The nanobody covers a mostly helical surface of the regulatory protein RecX from Flavobacteriaceae, where acidic and basic side chains lie among exposed aromatic and aliphatic ones. All structures and binding effects described here are inferred by computation, not observed in experiments.

Target sequence: MKSRENTYLSFEEAKQKLEQFCVYQERCHTEITDKMYKLKINTALHDPIIVHLIENNFLNEERFACSFTRGKHRQNGWGRNRIKQELKFRDISNYNIEIALKEIETEYLKKFHSLAQKKWNNIESSSLEKKKNKWIGYLMRKGYESYLIFEFLKNIENQ

Starting nanobody: QVQLVESGGGSVQAGGSLRLSCAASGSTFTIRIMGWYRQAPGKQRELVAAINKDGNTRYADFVKGRFTISRDNAKNTVYLQMNSLKPEDTAVYYCKARSKDPESPYTYYYYWGQGTQVTVSS

In silico complex, binder last:
């Protein structure tokens, strides 16, 4: 996006735009960087802008990690492996990843059992073996741990 | 401080394969992620695949298992193996690196290669 006939944003204009970006939703550090490059903000201004956002509580890595984790788990049914991988791609610290994963700890197994059972009931396949493989693949792609998947499968097979 | 050189592009018939390479030089220890983007005429540049320092990979939905990204840490090189190519894969493919400034807790730098053309004919 071009701003005002090729005029670069002032430092104050850049701060205001990044503040609005953060108000819209929780952001991580790398999303702020992406936005600053799209706005063609001079890299010399990146640190001062990020410091401003952190100091004024627009940007908080822990808050982002927790919000991301809750949203992806509750809304999209993601398991811990996929959530962790996506947070690592966003350069979220291991410390904040562990805090975020604790946010879903007490609800995790219930969500997994519900999703796993629903998917099993809804897969139609010509053979039990094909159904099992589709089901396992689905849950692995969602990011659930192998031990949970195979323990649940064992329970299904005893039904 | 980082330079990226792509190679391996070219023309191939539908169903064929190509392997792209991107060699990084300079301050390569600062690189956190490398990946491939593509841009077809009149379209926006889009992610194809990325790989981080730990070897975790990310793929765009349109890849559908046809492409594999890998890396050689010793050579600071990433590869994109493209199989089962389709005419819609025709684009300029760009290597991108995201590096972290070792002197700043917050600053990332983006580096792009010059691009390599991939043409898939029917």
């Amino acid at each position: 996006m071009k701003s005002r006939e090729n005029t670069y944003l002032s430092f104050e204009e850049a701060k205001q735009k990044l503040e609005q970006f953060c108000v819209y939703q929780e952001r991580c550090h790398t999303e702020i960087t992406d936005k600053m490059y799209k706005l063609k903000i001079n890299t010399a201004l990146h640190d001062p802008i990020i410091v401003h956002l952190i100091e004024n509580n627009f940007l908080n890595e822990e808050r982002f990690a927790c919000s991301f984790t809750r949203g992806k788990h509750r809304q999209n049914g993601w398991g811990r492996n996929r959530i962790k991988q996506e947070l690592k791609f966003r350069d979220i610290s291991n410390y904040n990843i562990e805090i975020a994963l604790k946010e879903i700890e007490t609800e995790y197994l219930k969500k997994f059992h519900s999703l796993a059972q629903k998917k099993w009931n809804n897969i139609e396949s010509s053979s039990l073996e094909k159904k099992k493989n589709k089901w396992i693949g689905y849950l692995m792609r969602k990011g659930y741990e192998s031990y949970l998947i195979f323990e649940f499968l064992k329970n299904i097979e005893n039904q | 401080q980082v330079q990226l050189v792509e190679s391996g592009g070219g023309s191939v018939q539908a169903g064929g394969s190509l392997r792209l390479s991107c060699a990084a030089s300079g301050s390569t220890f600062t690189i956190r992620i490398m990946g491939w983007y593509r841009q077809a005429p009149g379209k926006q540049r889009e992610l194809v695949a990325a790989i981080n320092k730990d070897g975790n990979t990310r793929y765009a939905d349109f890849v559908k298992g046809r492409f594999t990204i890998s890396r050689d840490n010793a050579k600071n090189t990433v590869y994109l193996q493209m199989n089962s190519l389709k005419p819609e894969d025709t684009a300029v493919y760009y290597c991108k690196a995201r590096s972290k400034d070792p002197e700043s807790p917050y600053t990332y730098y983006y580096y792009w290669g010059q691009g390599t053309q991939v043409t898939v004919s029917s």

Numbering runs sequentially along each chain, without an antibody scheme. At the start, binder I33, A50, N52 and R58 gather around target F89, while CDR3 stretches across target H29 to I54. Each round is compared with the baseline, the best design so far.

## Round 1: N56L and K100H

N56L in CDR2 and K100H in CDR3 together give a large predicted loss. Leucine rests against target Q85, K88 and F89, which asparagine only grazed, and neither residue at binder position 100 makes a lasting contact. Binder R98 gains a salt bridge to target D91, but binder Y106 and Y108 lose packing with target D47 and T30, respectively. Neither substitution can be blamed alone.

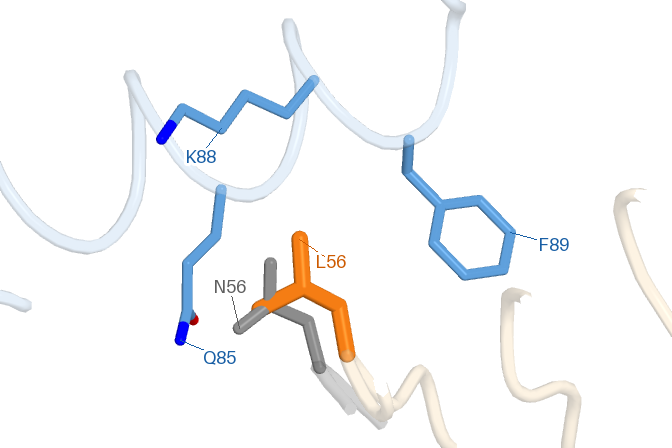
N56L beside target Q85, K88 and F89, with the old side chain gray, the new one orange and target residues blue. Each close-up shows one of several predicted models, with close polar atoms joined by dashes; the text counts only contacts that most of the models share.

## Round 2: R58N and Y108L

With R58N in CDR2 and Y108L in CDR3, predicted affinity is much lower. The arginine paired with target E86 and lay against F89; the tyrosine covered target H29, T30 and T33 and hydrogen-bonded to D91. The variant cannot be placed reliably, perhaps because both loops lose support at once.

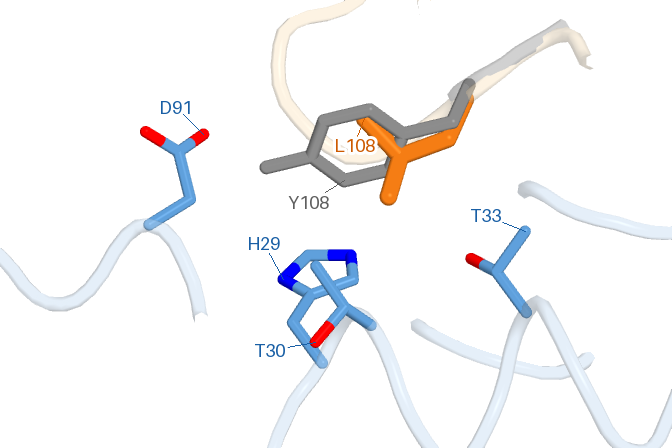
Y108L laid onto the baseline pose, near target H29, T30, T33 and D91.

## Round 3: R32H and R58L

Combining R32H in CDR1 with R58L brings a large predicted loss. Histidine reduces a salt bridge with target D91 to a hydrogen bond, and leucine touches target E86 and F89 without arginine's charge pairing. Binder R98 and Y108 also lose hydrogen bonds. Removing positive charge opposite acidic residues is a plausible cause.

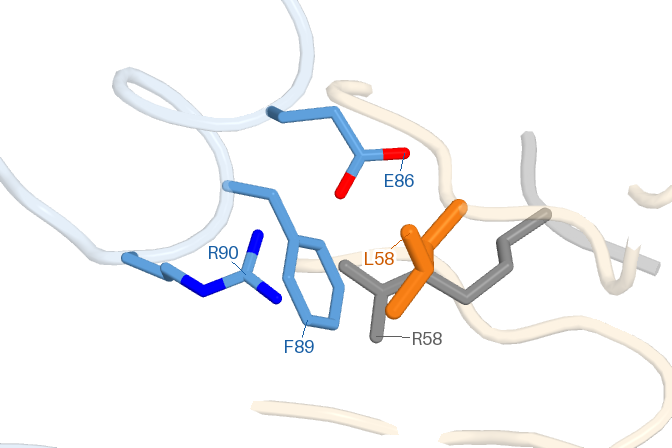
R58L with target E86, F89 and R90.

## Round 4: Y110H

Y110H in CDR3 lowers predicted affinity. Tyrosine lay across target T33, D34 and Y37 and hydrogen-bonded to D34, whereas histidine keeps only the Y37 contact. In this setting, the smaller ring appears to cover less of the helix.

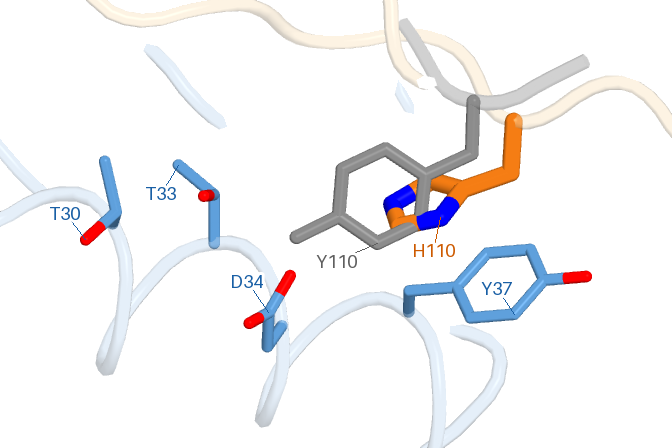
Y110H with target T30, T33, D34 and Y37.

## Round 5: N52S

The CDR2 substitution N52S is a predicted loss. Asparagine sat against target F89, and the shorter serine hardly reaches it, probably leaving that hydrophobic ring less well enclosed.

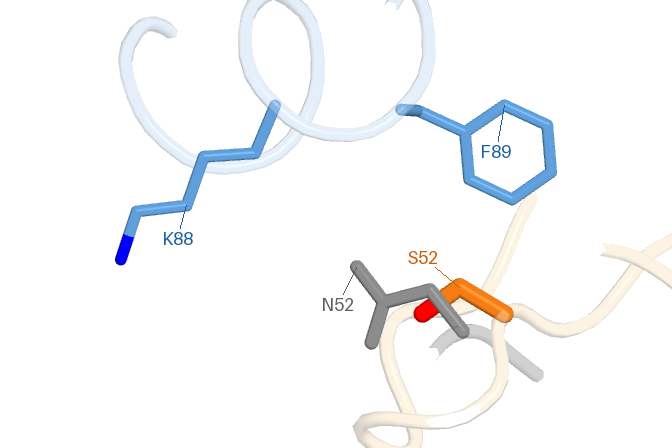
N52S near target K88 and F89.

## Round 6: N52Y, Y106F and Y109R

Predicted affinity falls sharply when N52Y is joined by Y106F and Y109R in CDR3. The new tyrosine meets target K88 and F89 and hydrogen-bonds to their backbone. Phenylalanine, lacking the hydroxyl, keeps target I50, V51 and I54 but loses H29 and D47, while arginine gives up the packing that binder Y109 made with target T43. The CDR3 losses may outweigh the added CDR2 contacts, though the effects cannot be separated.

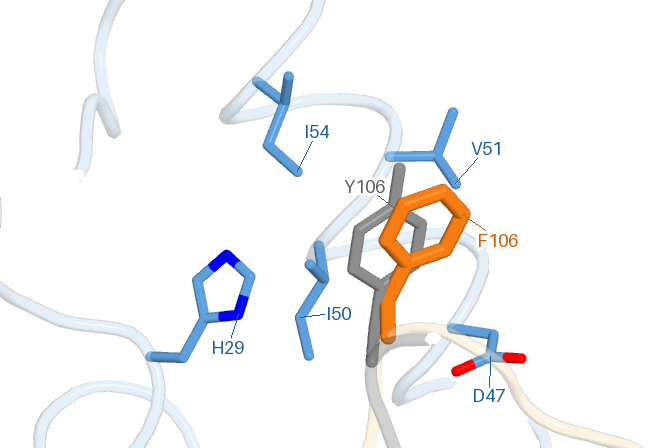
Y106F among target H29, D47, I50, V51 and I54.

## Round 7: R98Y

R98Y, near the base of CDR3, causes a large predicted loss. Arginine lay against target T30 and hydrogen-bonded to the F89 backbone, linking the two regions of the site. With tyrosine, no dependable binding mode emerges; a rigid, neutral ring presumably cannot make the same link.

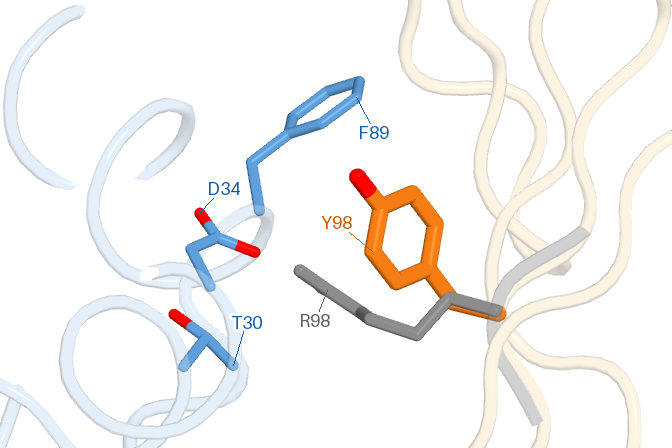
R98Y laid onto the baseline pose, with target T30, D34 and F89.

## Round 8: D54N

Predicted affinity is lower with D54N in CDR2. Neither side chain holds a stable contact, so direct interactions do not explain the result. Farther away, binder R98 trades its hydrogen bond to the target F89 backbone for one to target T33, and binder Y108 loses contacts with target T30 and D91. The starting design remains the baseline.

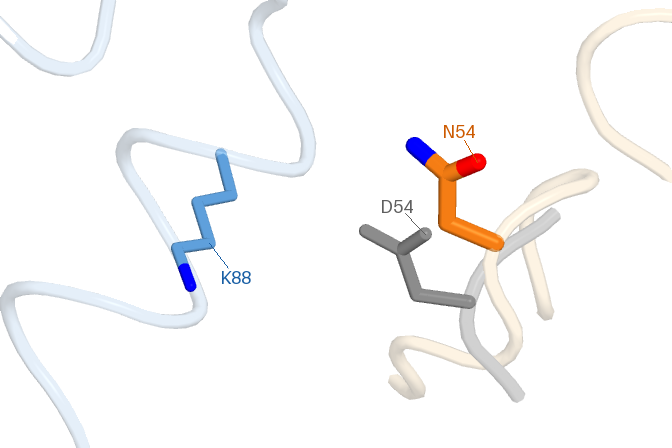
D54N with target K88.

## Round 9: T107L

T107L in CDR3 gives a predicted gain and becomes the baseline. Threonine hydrogen-bonded to target D47, while leucine lies against both H46 and D47. Binder S104 and Y106 lose contacts with that aspartate, but binder K100 gains a salt bridge to target D91. Broader nonpolar coverage and the new charge pair seem to repay the lost hydrogen bonds.

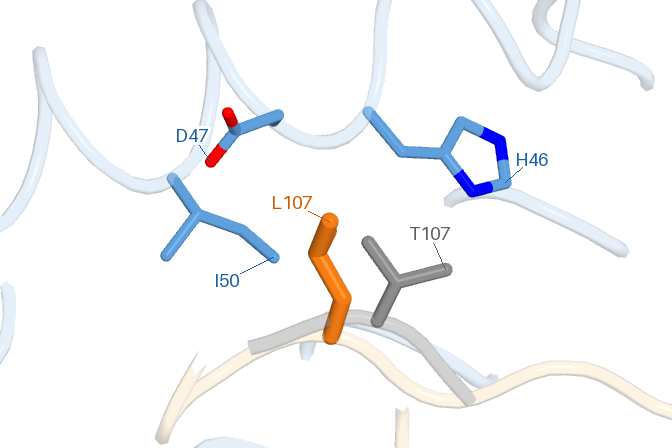
T107L beside target H46, D47 and I50.

## Round 10: F29S, D54E and N56I

Predicted affinity is higher with F29S in CDR1 plus D54E and N56I in CDR2, and all three are carried forward. Glutamate, a methylene longer than aspartate, forms a salt bridge to target K88. Isoleucine settles against target Q85 and K88, where asparagine had touched F89. Binder position 29 makes no lasting contact before or after, so the CDR2 changes are the likelier contributors, though none is tested alone.

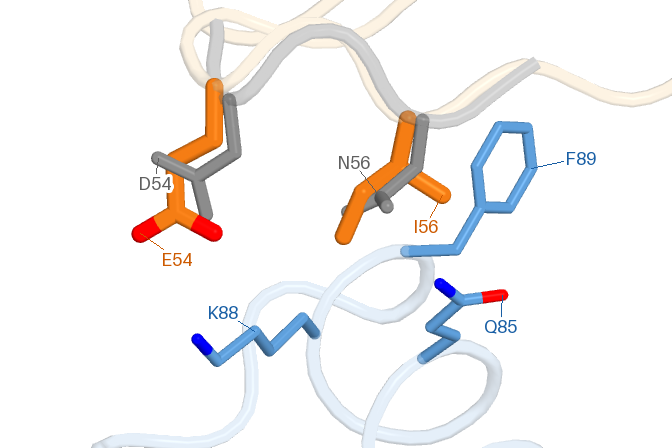
N56I and D54E with target Q85, K88 and F89.

## Round 11: R58L and Y106K

R58L with Y106K produces a large predicted loss. The nanobody adopts a different pose: its position 58 leaves target E86 and F89 for V51 and H52, and its position 106 leaves target H29 and I54 to pair with D91. These new contacts probably reflect a poorer alternative once the original arrangement is disrupted.

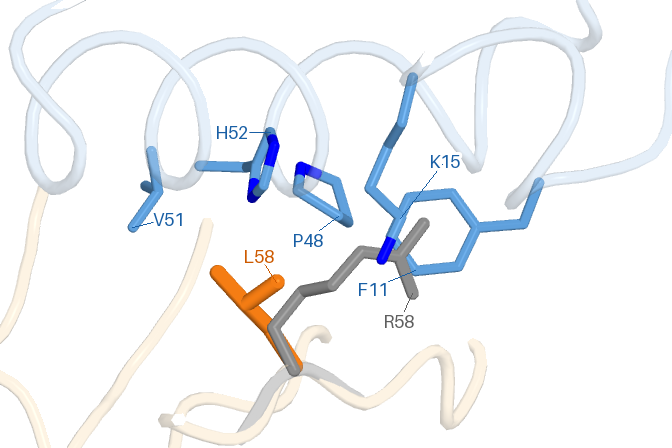
R58L with the old binder laid onto the new pose, near target F11, K15, P48, V51 and H52.

## Round 12: R98I

R98I leaves predicted affinity far lower. Isoleucine is short and nonpolar, unable to replace arginine's hydrogen bond to the target F89 backbone, and the complex can no longer be modelled with confidence. Hydrophobic bulk near target T30 is apparently not enough.

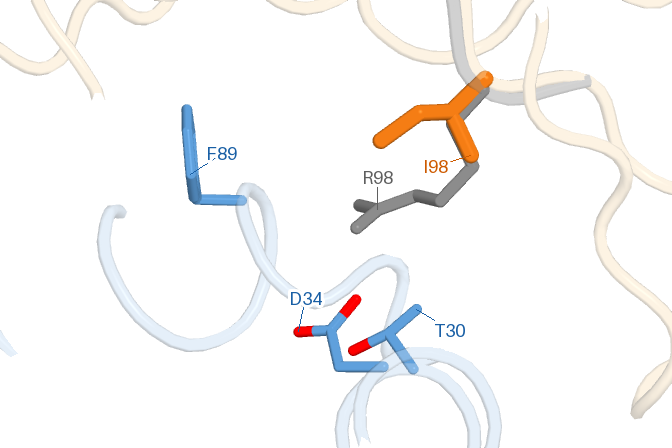
R98I laid onto the baseline pose, with target T30, D34 and F89.

## Round 13: Y108V

A predicted loss follows Y108V. Valine still touches target T33 and makes a backbone hydrogen bond to target Y37, but lacks tyrosine's contacts with T30 and D91. Binder R98 also replaces binder K100 as a salt-bridge partner of target D91. The ring's reach and its hydroxyl may both matter.

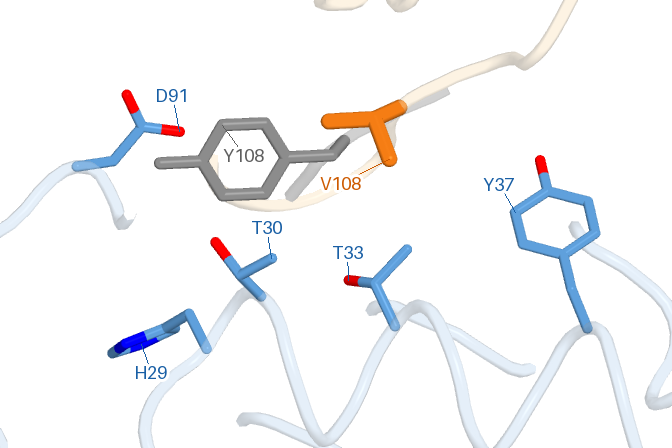
Y108V among target H29, T30, T33, Y37 and D91.

## Round 14: S104R and Y110H

Together, S104R and Y110H in CDR3 raise predicted affinity, and both enter the baseline. Serine only brushed target D47, whereas arginine lies against it and forms a salt bridge. Histidine this time keeps target T33, D34 and Y37, giving up just a hydrogen bond to the D34 backbone. Binder R98 now pairs with target D34, and binder Y106 exchanges target H29 for D47. Since Y110H alone was a predicted loss, S104R is the likelier source of the gain, but the baseline has changed in between.

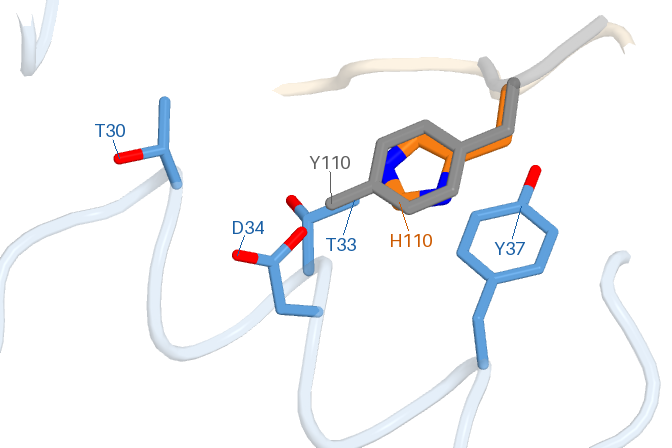
Y110H beside target T30, T33, D34 and Y37.

## Round 15: R98S

R98S results in a large predicted loss. Serine retains neither the contact with target T30 nor the salt bridge to D34. Even binder E54, over in CDR2, loses its pairing with target K88, and binder Y106 and Y108 shed some packing, suggesting that the arginine helps position the whole interface.

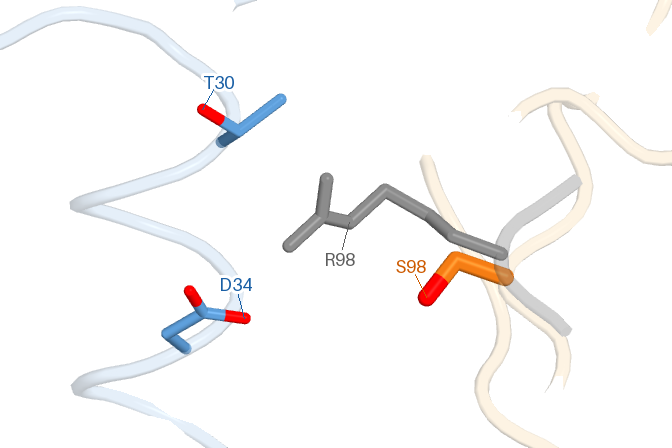
R98S with target T30 and D34.

## Round 16: T57S, Y108V and H110K

Predicted affinity drops steeply with T57S in CDR2 alongside Y108V and H110K. Threonine only skimmed target F89, but the two rings together covered target T30, T33, D34, Y37 and D91. Removing both may explain why the variant has no reliable placement.

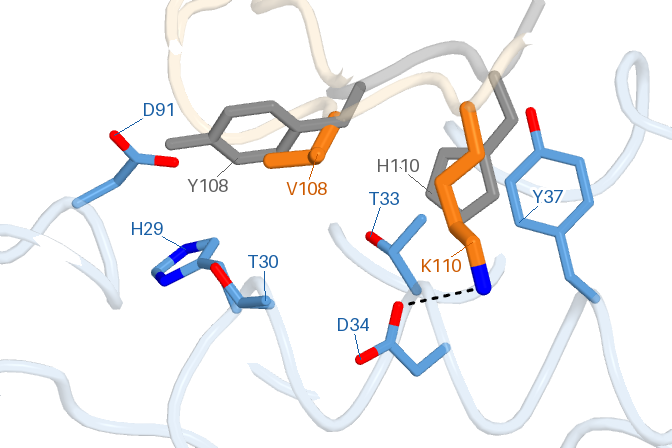
H110K and Y108V laid onto the baseline pose, with target H29, T30, T33, D34, Y37 and D91.

## Round 17: Y108L

On its own, Y108L is a predicted loss. Leucine fits against target H29, T30 and T33 but gives up tyrosine's packing and hydrogen bond with D91. Binder R98 shifts its salt bridge from target D34 to D91, and binder K100 loses its own. As with valine, nonpolar contact seems to replace only part of tyrosine's role.

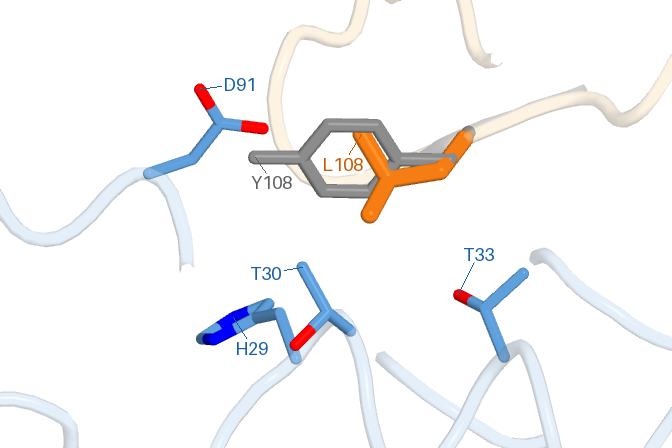
Y108L beside target H29, T30, T33 and D91.

## Round 18: Y108T

With Y108T, predicted affinity is much lower. Tyrosine spanned target T30, T33 and D91; threonine yields no trustworthy pose. It is about the size of valine, which fared less badly on an earlier baseline, so being both short and polar is probably especially costly here.

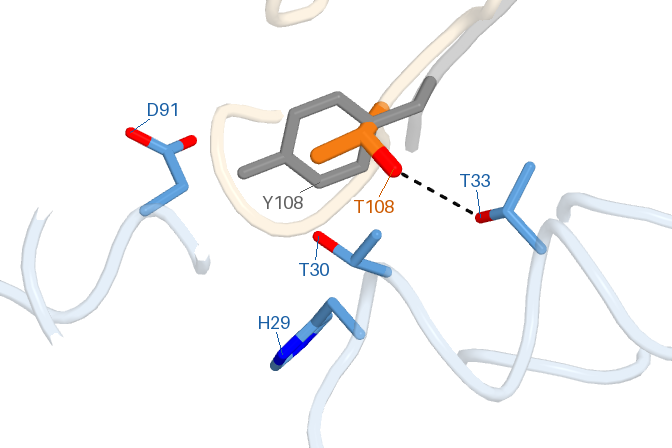
Y108T laid onto the baseline pose, near target H29, T30, T33 and D91.

## The resulting design

The best design is the one from round 14, carrying F29S, D54E, N56I, S104R, T107L and Y110H. Its predicted affinity is far higher than that of the start, and its interface is modelled with confidence.

Final nanobody: QVQLVESGGGSVQAGGSLRLSCAASGSTSTIRIMGWYRQAPGKQRELVAAINKEGITRYADFVKGRFTISRDNAKNTVYLQMNSLKPEDTAVYYCKARSKDPERPYLYYHYWGQGTQVTVSS

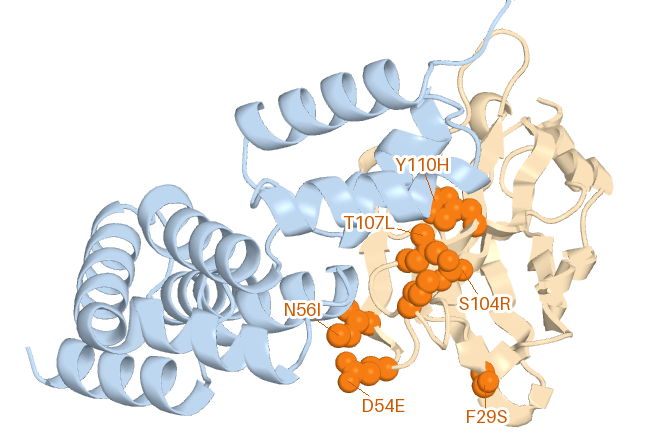
The final complex, with the target pale blue, the binder pale orange and side chains that differ from the start as orange spheres.

## What this surface wants

The predictions most clearly favor arginine at binder position 98, against target T30 and D34, and tyrosine at binder position 108, reaching from target T30 and T33 to D91. Every replacement tried at either position lowers predicted affinity.

Around these, they favor long, complementary charged side chains: binder R32 and K100 for target D91, binder R58 for target E86, binder R104 for target D47, and binder E54 for target K88. This evidence comes mostly from combined substitutions, so individual contributions are less certain.

The favored packing puts binder L107 against target H46 and D47, binder Y106 over target I50, V51 and I54, and binder I33, A50 and I56 around target F89. A ring at binder position 110 covers target T33, D34 and Y37, though histidine's fit depends on context.

The predictions argue against removing positive charges that face the target's acids, replacing the tyrosine at binder position 108 with something smaller, or loosening the cover over target F89. Added local contacts bring no predicted benefit in several rounds where established ones are lost, so each substitution is best judged across the whole interface.